Nanobody variants against a DUF1492 domain-containing protein

The binder covers a mostly helical surface on a DUF1492 domain-containing protein, where two helices and the short loop between them present a mix of charged side chains, nonpolar patches and exposed backbone. All structures and binding effects described here come from computation, and none has been measured.

Target sequence: MTELQEQNEKKKEYLNSYKNLCRKLKSLEEQLQSLREVEQSAKIQSISDMPHGSKQSDLSDYIVRLDKILSKVIRTKQECMDKKLEIENHIADMPDGIESSILHKRYIEFKTWEQICVDMDYSWRQTHRLHSKALSNFIMA

Starting nanobody: QLQLVESGGGLVQAGGSMRLSCAASRNVRVRIMGWHRQAPGKQRELVAKIGYRRAYYADSVKGRFTISRDNTKNTVYLQMNSLKVEDTAVYYCAAFVGDLDQTYWGQGTQVTVSS

Residues are numbered sequentially along each chain, not by an antibody scheme. Every replacement is in the binder. Each mutant is built on and compared with the parent, the best design so far, which at first is the starting nanobody.

1. Will the target be bound less tightly after Y52→D + R54→Q? Yes, less tightly, by prediction. In the parent's CDR2, Y52 rests on target N89, and R54 on target D93 and I139. The mutant cannot be placed reliably. A new negative charge near target D93 may be unfavorable, but the two replacements are not separated.

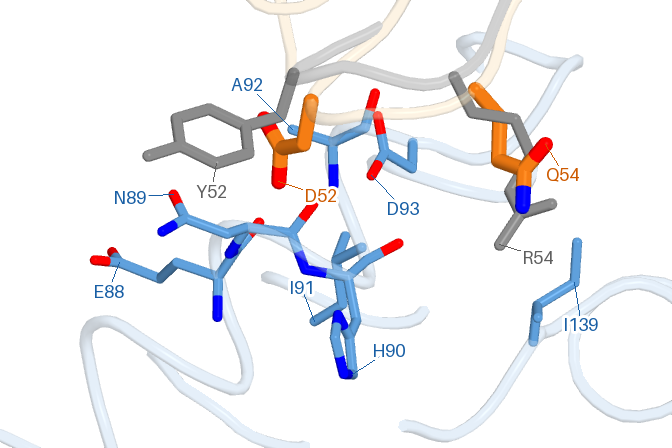
Y52→D + R54→Q near target N89, D93 and I139, with old side chains gray, new ones orange and target residues blue. Each close-up shows one of several predicted models, with close polar atoms joined by dashes; some don't hold up in repeat predictions, and the text doesn't count them.

2. Does D101→F affect how the binder binds the target? It seems to: predicted binding weakens. D101, in CDR3, forms a hydrogen bond with target S101 and a salt bridge with target K105. Phenylalanine's side chain can form neither, which probably explains the loss, although its own position is uncertain.

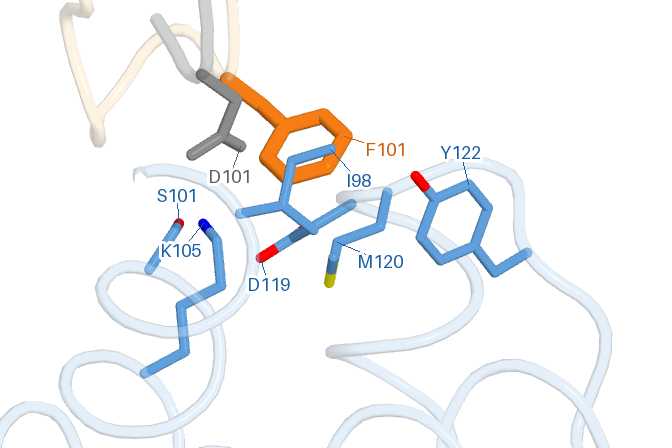
D101→F beside target I98, S101 and K105.

3. If Y56→V were made, would you call the result a stronger or weaker binder? Weaker, as modelled. Y56, in CDR2, lies against target P95 and hydrogen-bonds to the backbone of target D93. No dependable arrangement emerges for valine, which lacks the hydroxyl and is probably too short to cover the proline.

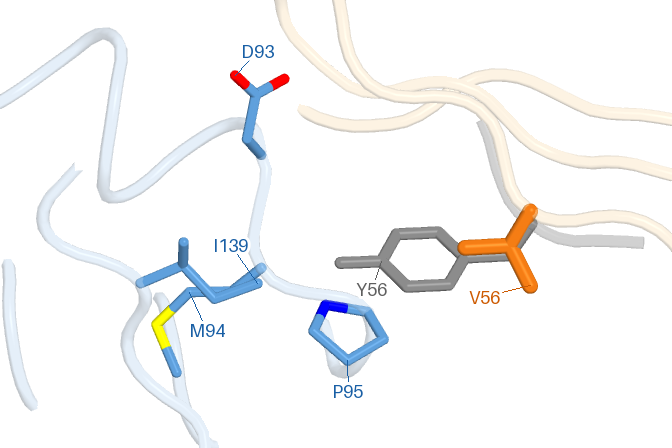
Y56→V beside target D93, M94 and P95.

4. True or false: G51→Y would cost the binder some of its binding. True, a loss is predicted. G51, in CDR2, only grazes target A92 and D93, but the next three binder residues hydrogen-bond there through their backbones. A bulky ring may crowd or reshape this loop, though the mutant's fit is too uncertain to confirm it.

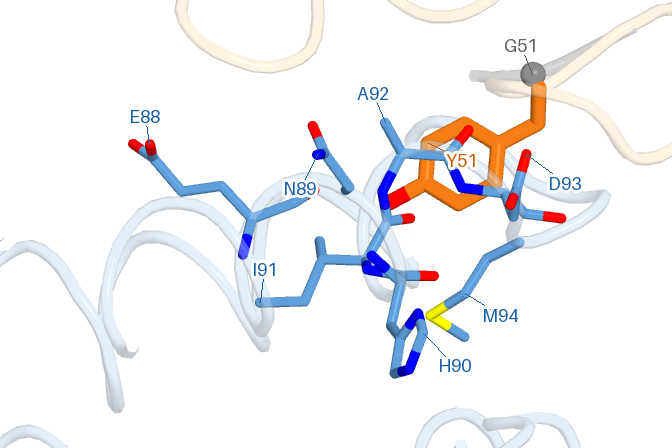
G51→Y near target A92 and D93.

5. Good or bad for binding: Y52→L + D101→E? Bad, according to the prediction. Leucine removes the ring that meets target N89, while glutamate keeps the charge that pairs with target K105 but carries it one carbon farther out. The new contacts are unresolved, and either replacement could be responsible.

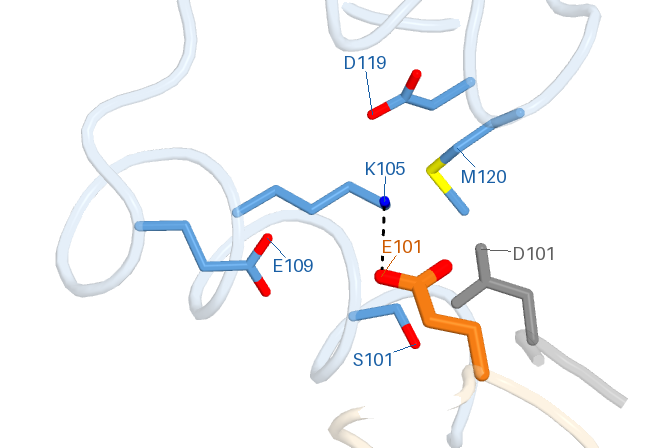
D101→E beside target S101 and K105.

6. Is it correct to say that the R31→G + D101→G mutant outperforms the parent? No, it is expected to underperform. R31, in CDR1, leans on target H104, and both R31 and D101 hydrogen-bond to target S101. Glycines remove both side chains and may loosen the loops. No clear binding mode shows which change matters more.

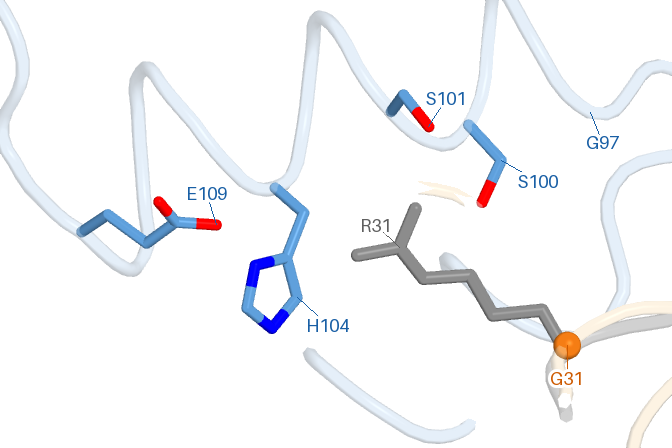
R31→G near target S100, S101 and H104.

7. Will the binder hold the target less tightly after F96→Y? Yes, the computed binding is weaker. F96, in CDR3, sits against target G97 and I98. The added hydroxyl may be hard to accommodate at this nonpolar contact, but there is no trustworthy structure of the mutant complex to check.

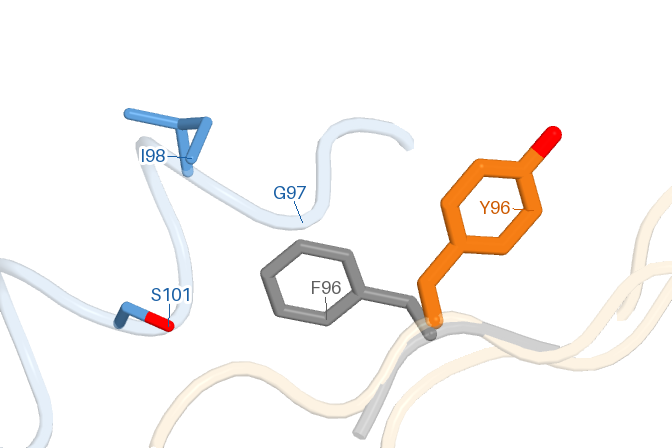
F96→Y near target G97, I98 and S101.

8. Does D101→G alone affect binding? It seems to: modelled binding weakens. With binder R31 left intact, removing the carboxylate that engages target S101 and K105 is still costly, and the binder's placement becomes unclear. Lost polar contacts are a likely cause, perhaps along with added flexibility.

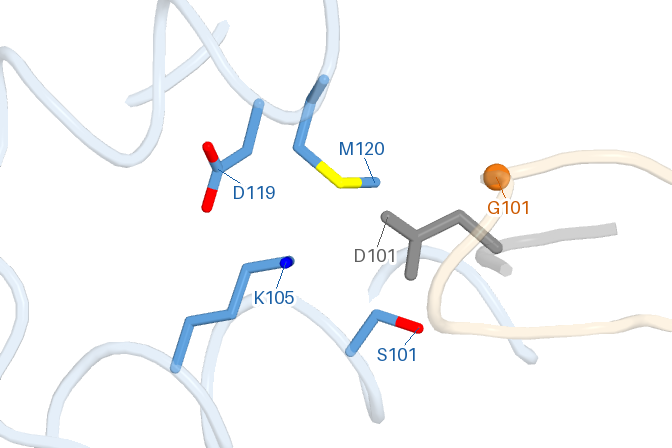
D101→G beside target S101 and K105.

9. Would D101→I give a stronger or weaker binder? A weaker one is predicted, with no settled position on the target. Isoleucine offers neither a charge for target K105 nor a hydrogen-bonding group for target S101. Since phenylalanine and glycine also fall short, this position seems to depend on aspartate's chemistry more than on bulk.

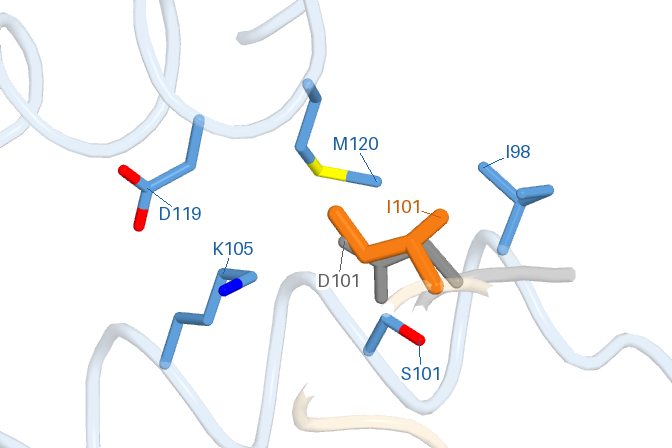
D101→I beside target I98, S101 and K105.

10. True or false: Y56→M would give up some binding. True, predicted binding falls. Methionine reaches farther than valine, yet it too lacks a flat ring for target P95 and a hydroxyl for the backbone of target D93. Its contacts are uncertain, but a nonpolar chain alone appears insufficient.

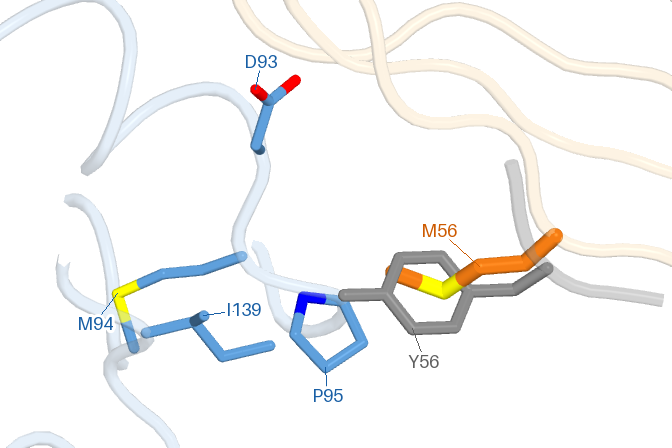
Y56→M beside target D93, M94 and P95.

11. Is R54→L + Y56→W good or bad for binding? Bad, as computed, so the starting nanobody remains the parent. Leucine removes a positive charge beside target D93. Tryptophan keeps a ring that could meet target P95, but it is larger and lacks tyrosine's hydroxyl. The resulting fit is ill-defined, and neither replacement can be singled out.

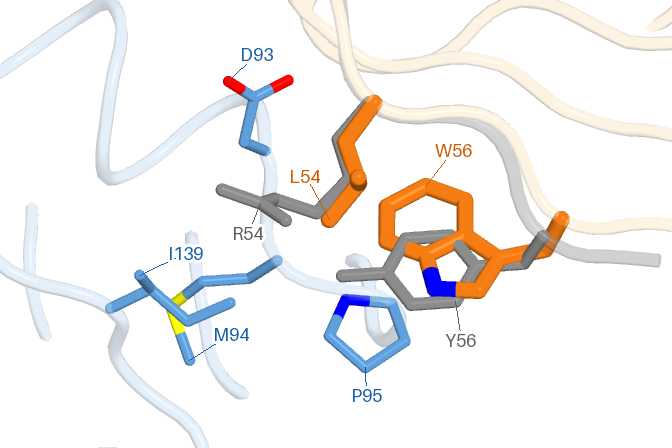
R54→L + Y56→W near target D93, P95 and I139.

12. Is it correct that the Y52→H + G98→A mutant outperforms the parent? Yes, it is predicted to bind better and becomes the new parent. H52 keeps the backbone hydrogen bonds to target A92 and D93, and now nestles against target A92 as well as N89. Binder I32 trades target D96 for P95. In CDR3, A98 only brushes target S101, as glycine does. The contacts point to histidine, but this pair alone cannot assign credit.

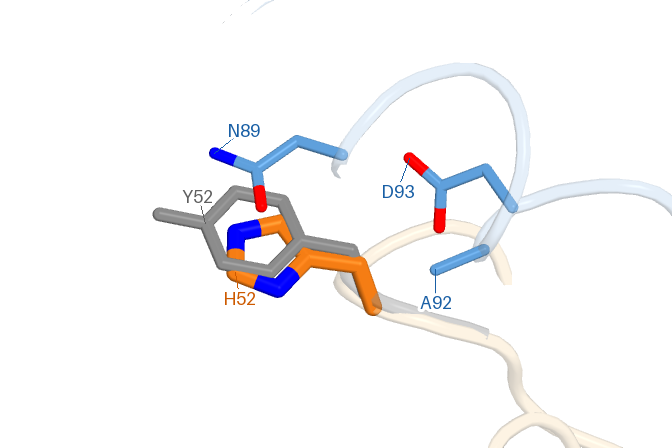
Y52→H beside target N89, A92 and D93.

13. Will the target be bound less tightly after H52→Y? Yes, far less tightly in the prediction, so H52 stays. Restoring tyrosine while keeping binder A98 isolates position 52 and shows that alanine alone does not supply the previous gain. The mutant docks ambiguously, but histidine's smaller ring plausibly fits better against target N89 and A92.

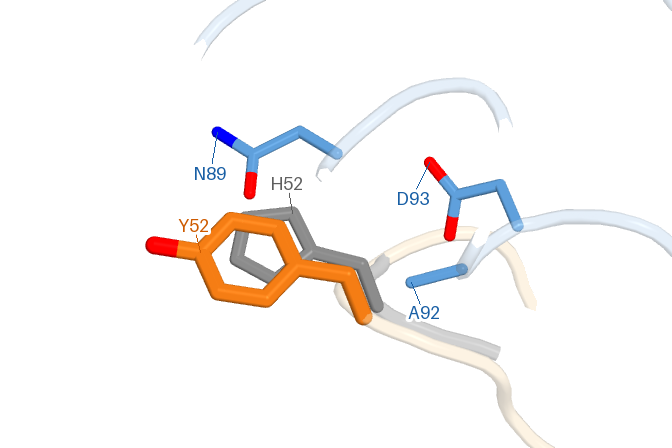
H52→Y beside target N89, A92 and D93.

14. Does A98→F affect how the target is bound? It seems to: predicted binding improves, and F98 is carried forward. Where alanine hardly reaches the target, the ring settles against target I91, A92, S100 and H104, probably burying more nonpolar surface. The binder also shifts. Its R31 leaves target S100, S101 and H104 for a salt bridge with target E88, and its I32 meets target A92.

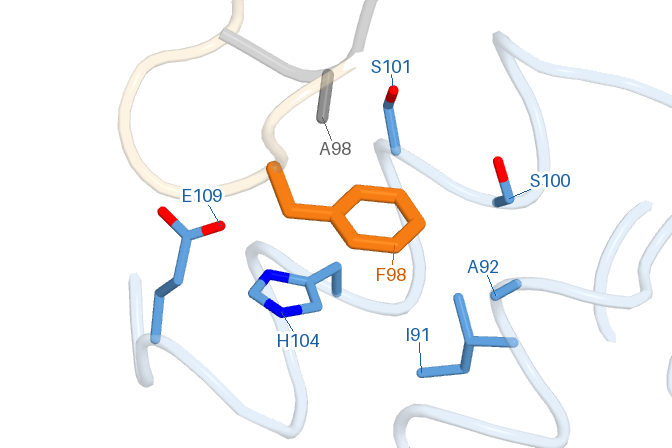
A98→F with target I91, A92, S100 and H104.

15. If R29→Y + R31→G were made, would the binder be stronger or weaker? Stronger, as modelled, and both replacements join the parent. In CDR1, R29 merely skims target L85, whereas Y29 lies along target L85 and E88 and hydrogen-bonds to target N89 and to the backbone of both E88 and N89. G31 gives up the salt bridge to target E88 and has only a glancing contact with target A92. Tyrosine's contacts may outweigh that loss, but neither replacement is tested alone.

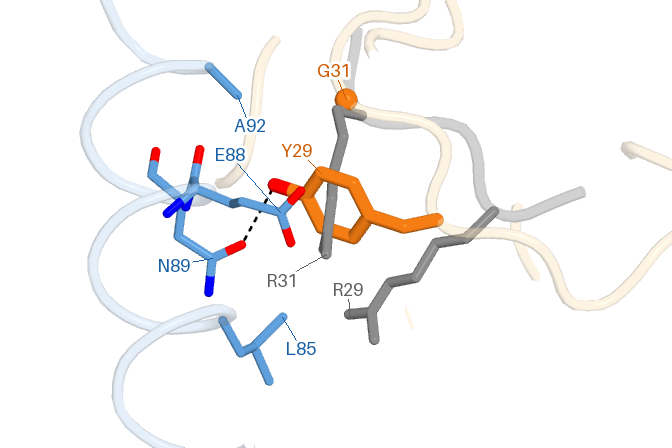
R29→Y + R31→G near target L85, E88, N89 and A92.

16. True or false: H52→F + R54→S would cost the binder some binding. True, and the predicted loss is large. The parent's H52 touches target N89, and its R54 lies against target D93. Phenylalanine, like tyrosine, may fit poorly where histidine sits, while serine lacks arginine's reach and charge. The mutant's orientation is unresolved, and either change or both may be at fault.

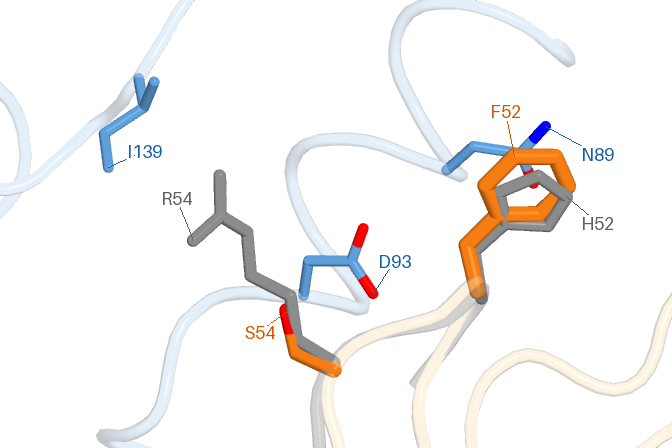
H52→F + R54→S near target N89, D93 and I139.

17. Good or bad for binding: Y29→I + D99→E? Bad, by prediction, so the parent is kept. In CDR3, D99 sits near the like charges of target E88 and E109. E99 gains a salt bridge to target K84 but remains close to target E88. I29 makes no lasting contact, giving up tyrosine's hold on target L85, E88 and N89. That loss probably dominates, though the effect of E99 alone is unknown.

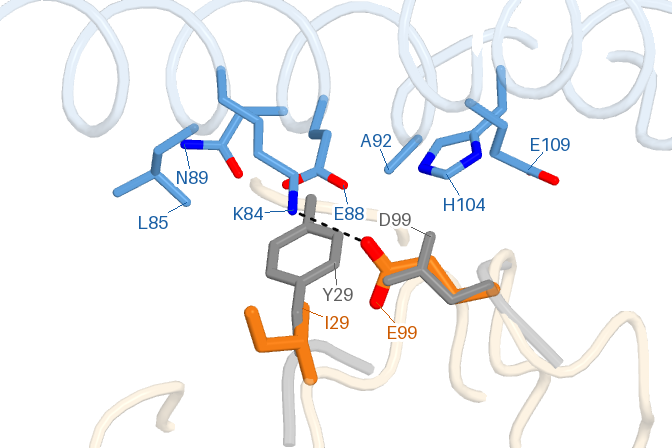
Y29→I + D99→E near target K84, L85, E88, N89 and E109.

The best design overall is mutant 15, which carries R29→Y + R31→G + Y52→H + G98→F relative to the start. It is predicted to bind far better than the starting nanobody, and its interface is modelled with confidence.

Final sequence: QLQLVESGGGLVQAGGSMRLSCAASRNVYVGIMGWHRQAPGKQRELVAKIGHRRAYYADSVKGRFTISRDNTKNTVYLQMNSLKVEDTAVYYCAAFVFDLDQTYWGQGTQVTVSS

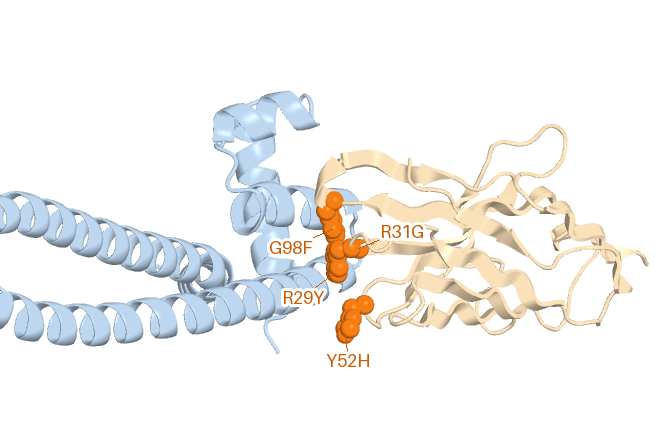
The whole final complex, with the target pale blue, the binder pale orange and side chains that differ from the start as orange spheres.

The predictions favor a binder that lays rings against the target's helices and holds the adjoining loop with hydrogen bonds. Binder position 98 suits phenylalanine, against target I91, A92, S100 and H104. Tyrosine at 29, accompanied by glycine at 31, supplies both surface contact and hydrogen bonds around target L85, E88 and N89. In CDR2, compact histidine is preferred at 52, the backbone of 52 to 54 grips target D93, and K49 bonds to the backbone of target P95. As tested on the starting nanobody, the predictions also favor tyrosine at 56 over target P95, phenylalanine at 96, and aspartate at 101 opposite target K105.

They argue against tyrosine at binder positions 51, 52 or 96, aliphatic side chains at 56, and glycine or nonpolar residues at 101. Binder R54 is worth keeping, with the caution that its replacements are only seen alongside other changes.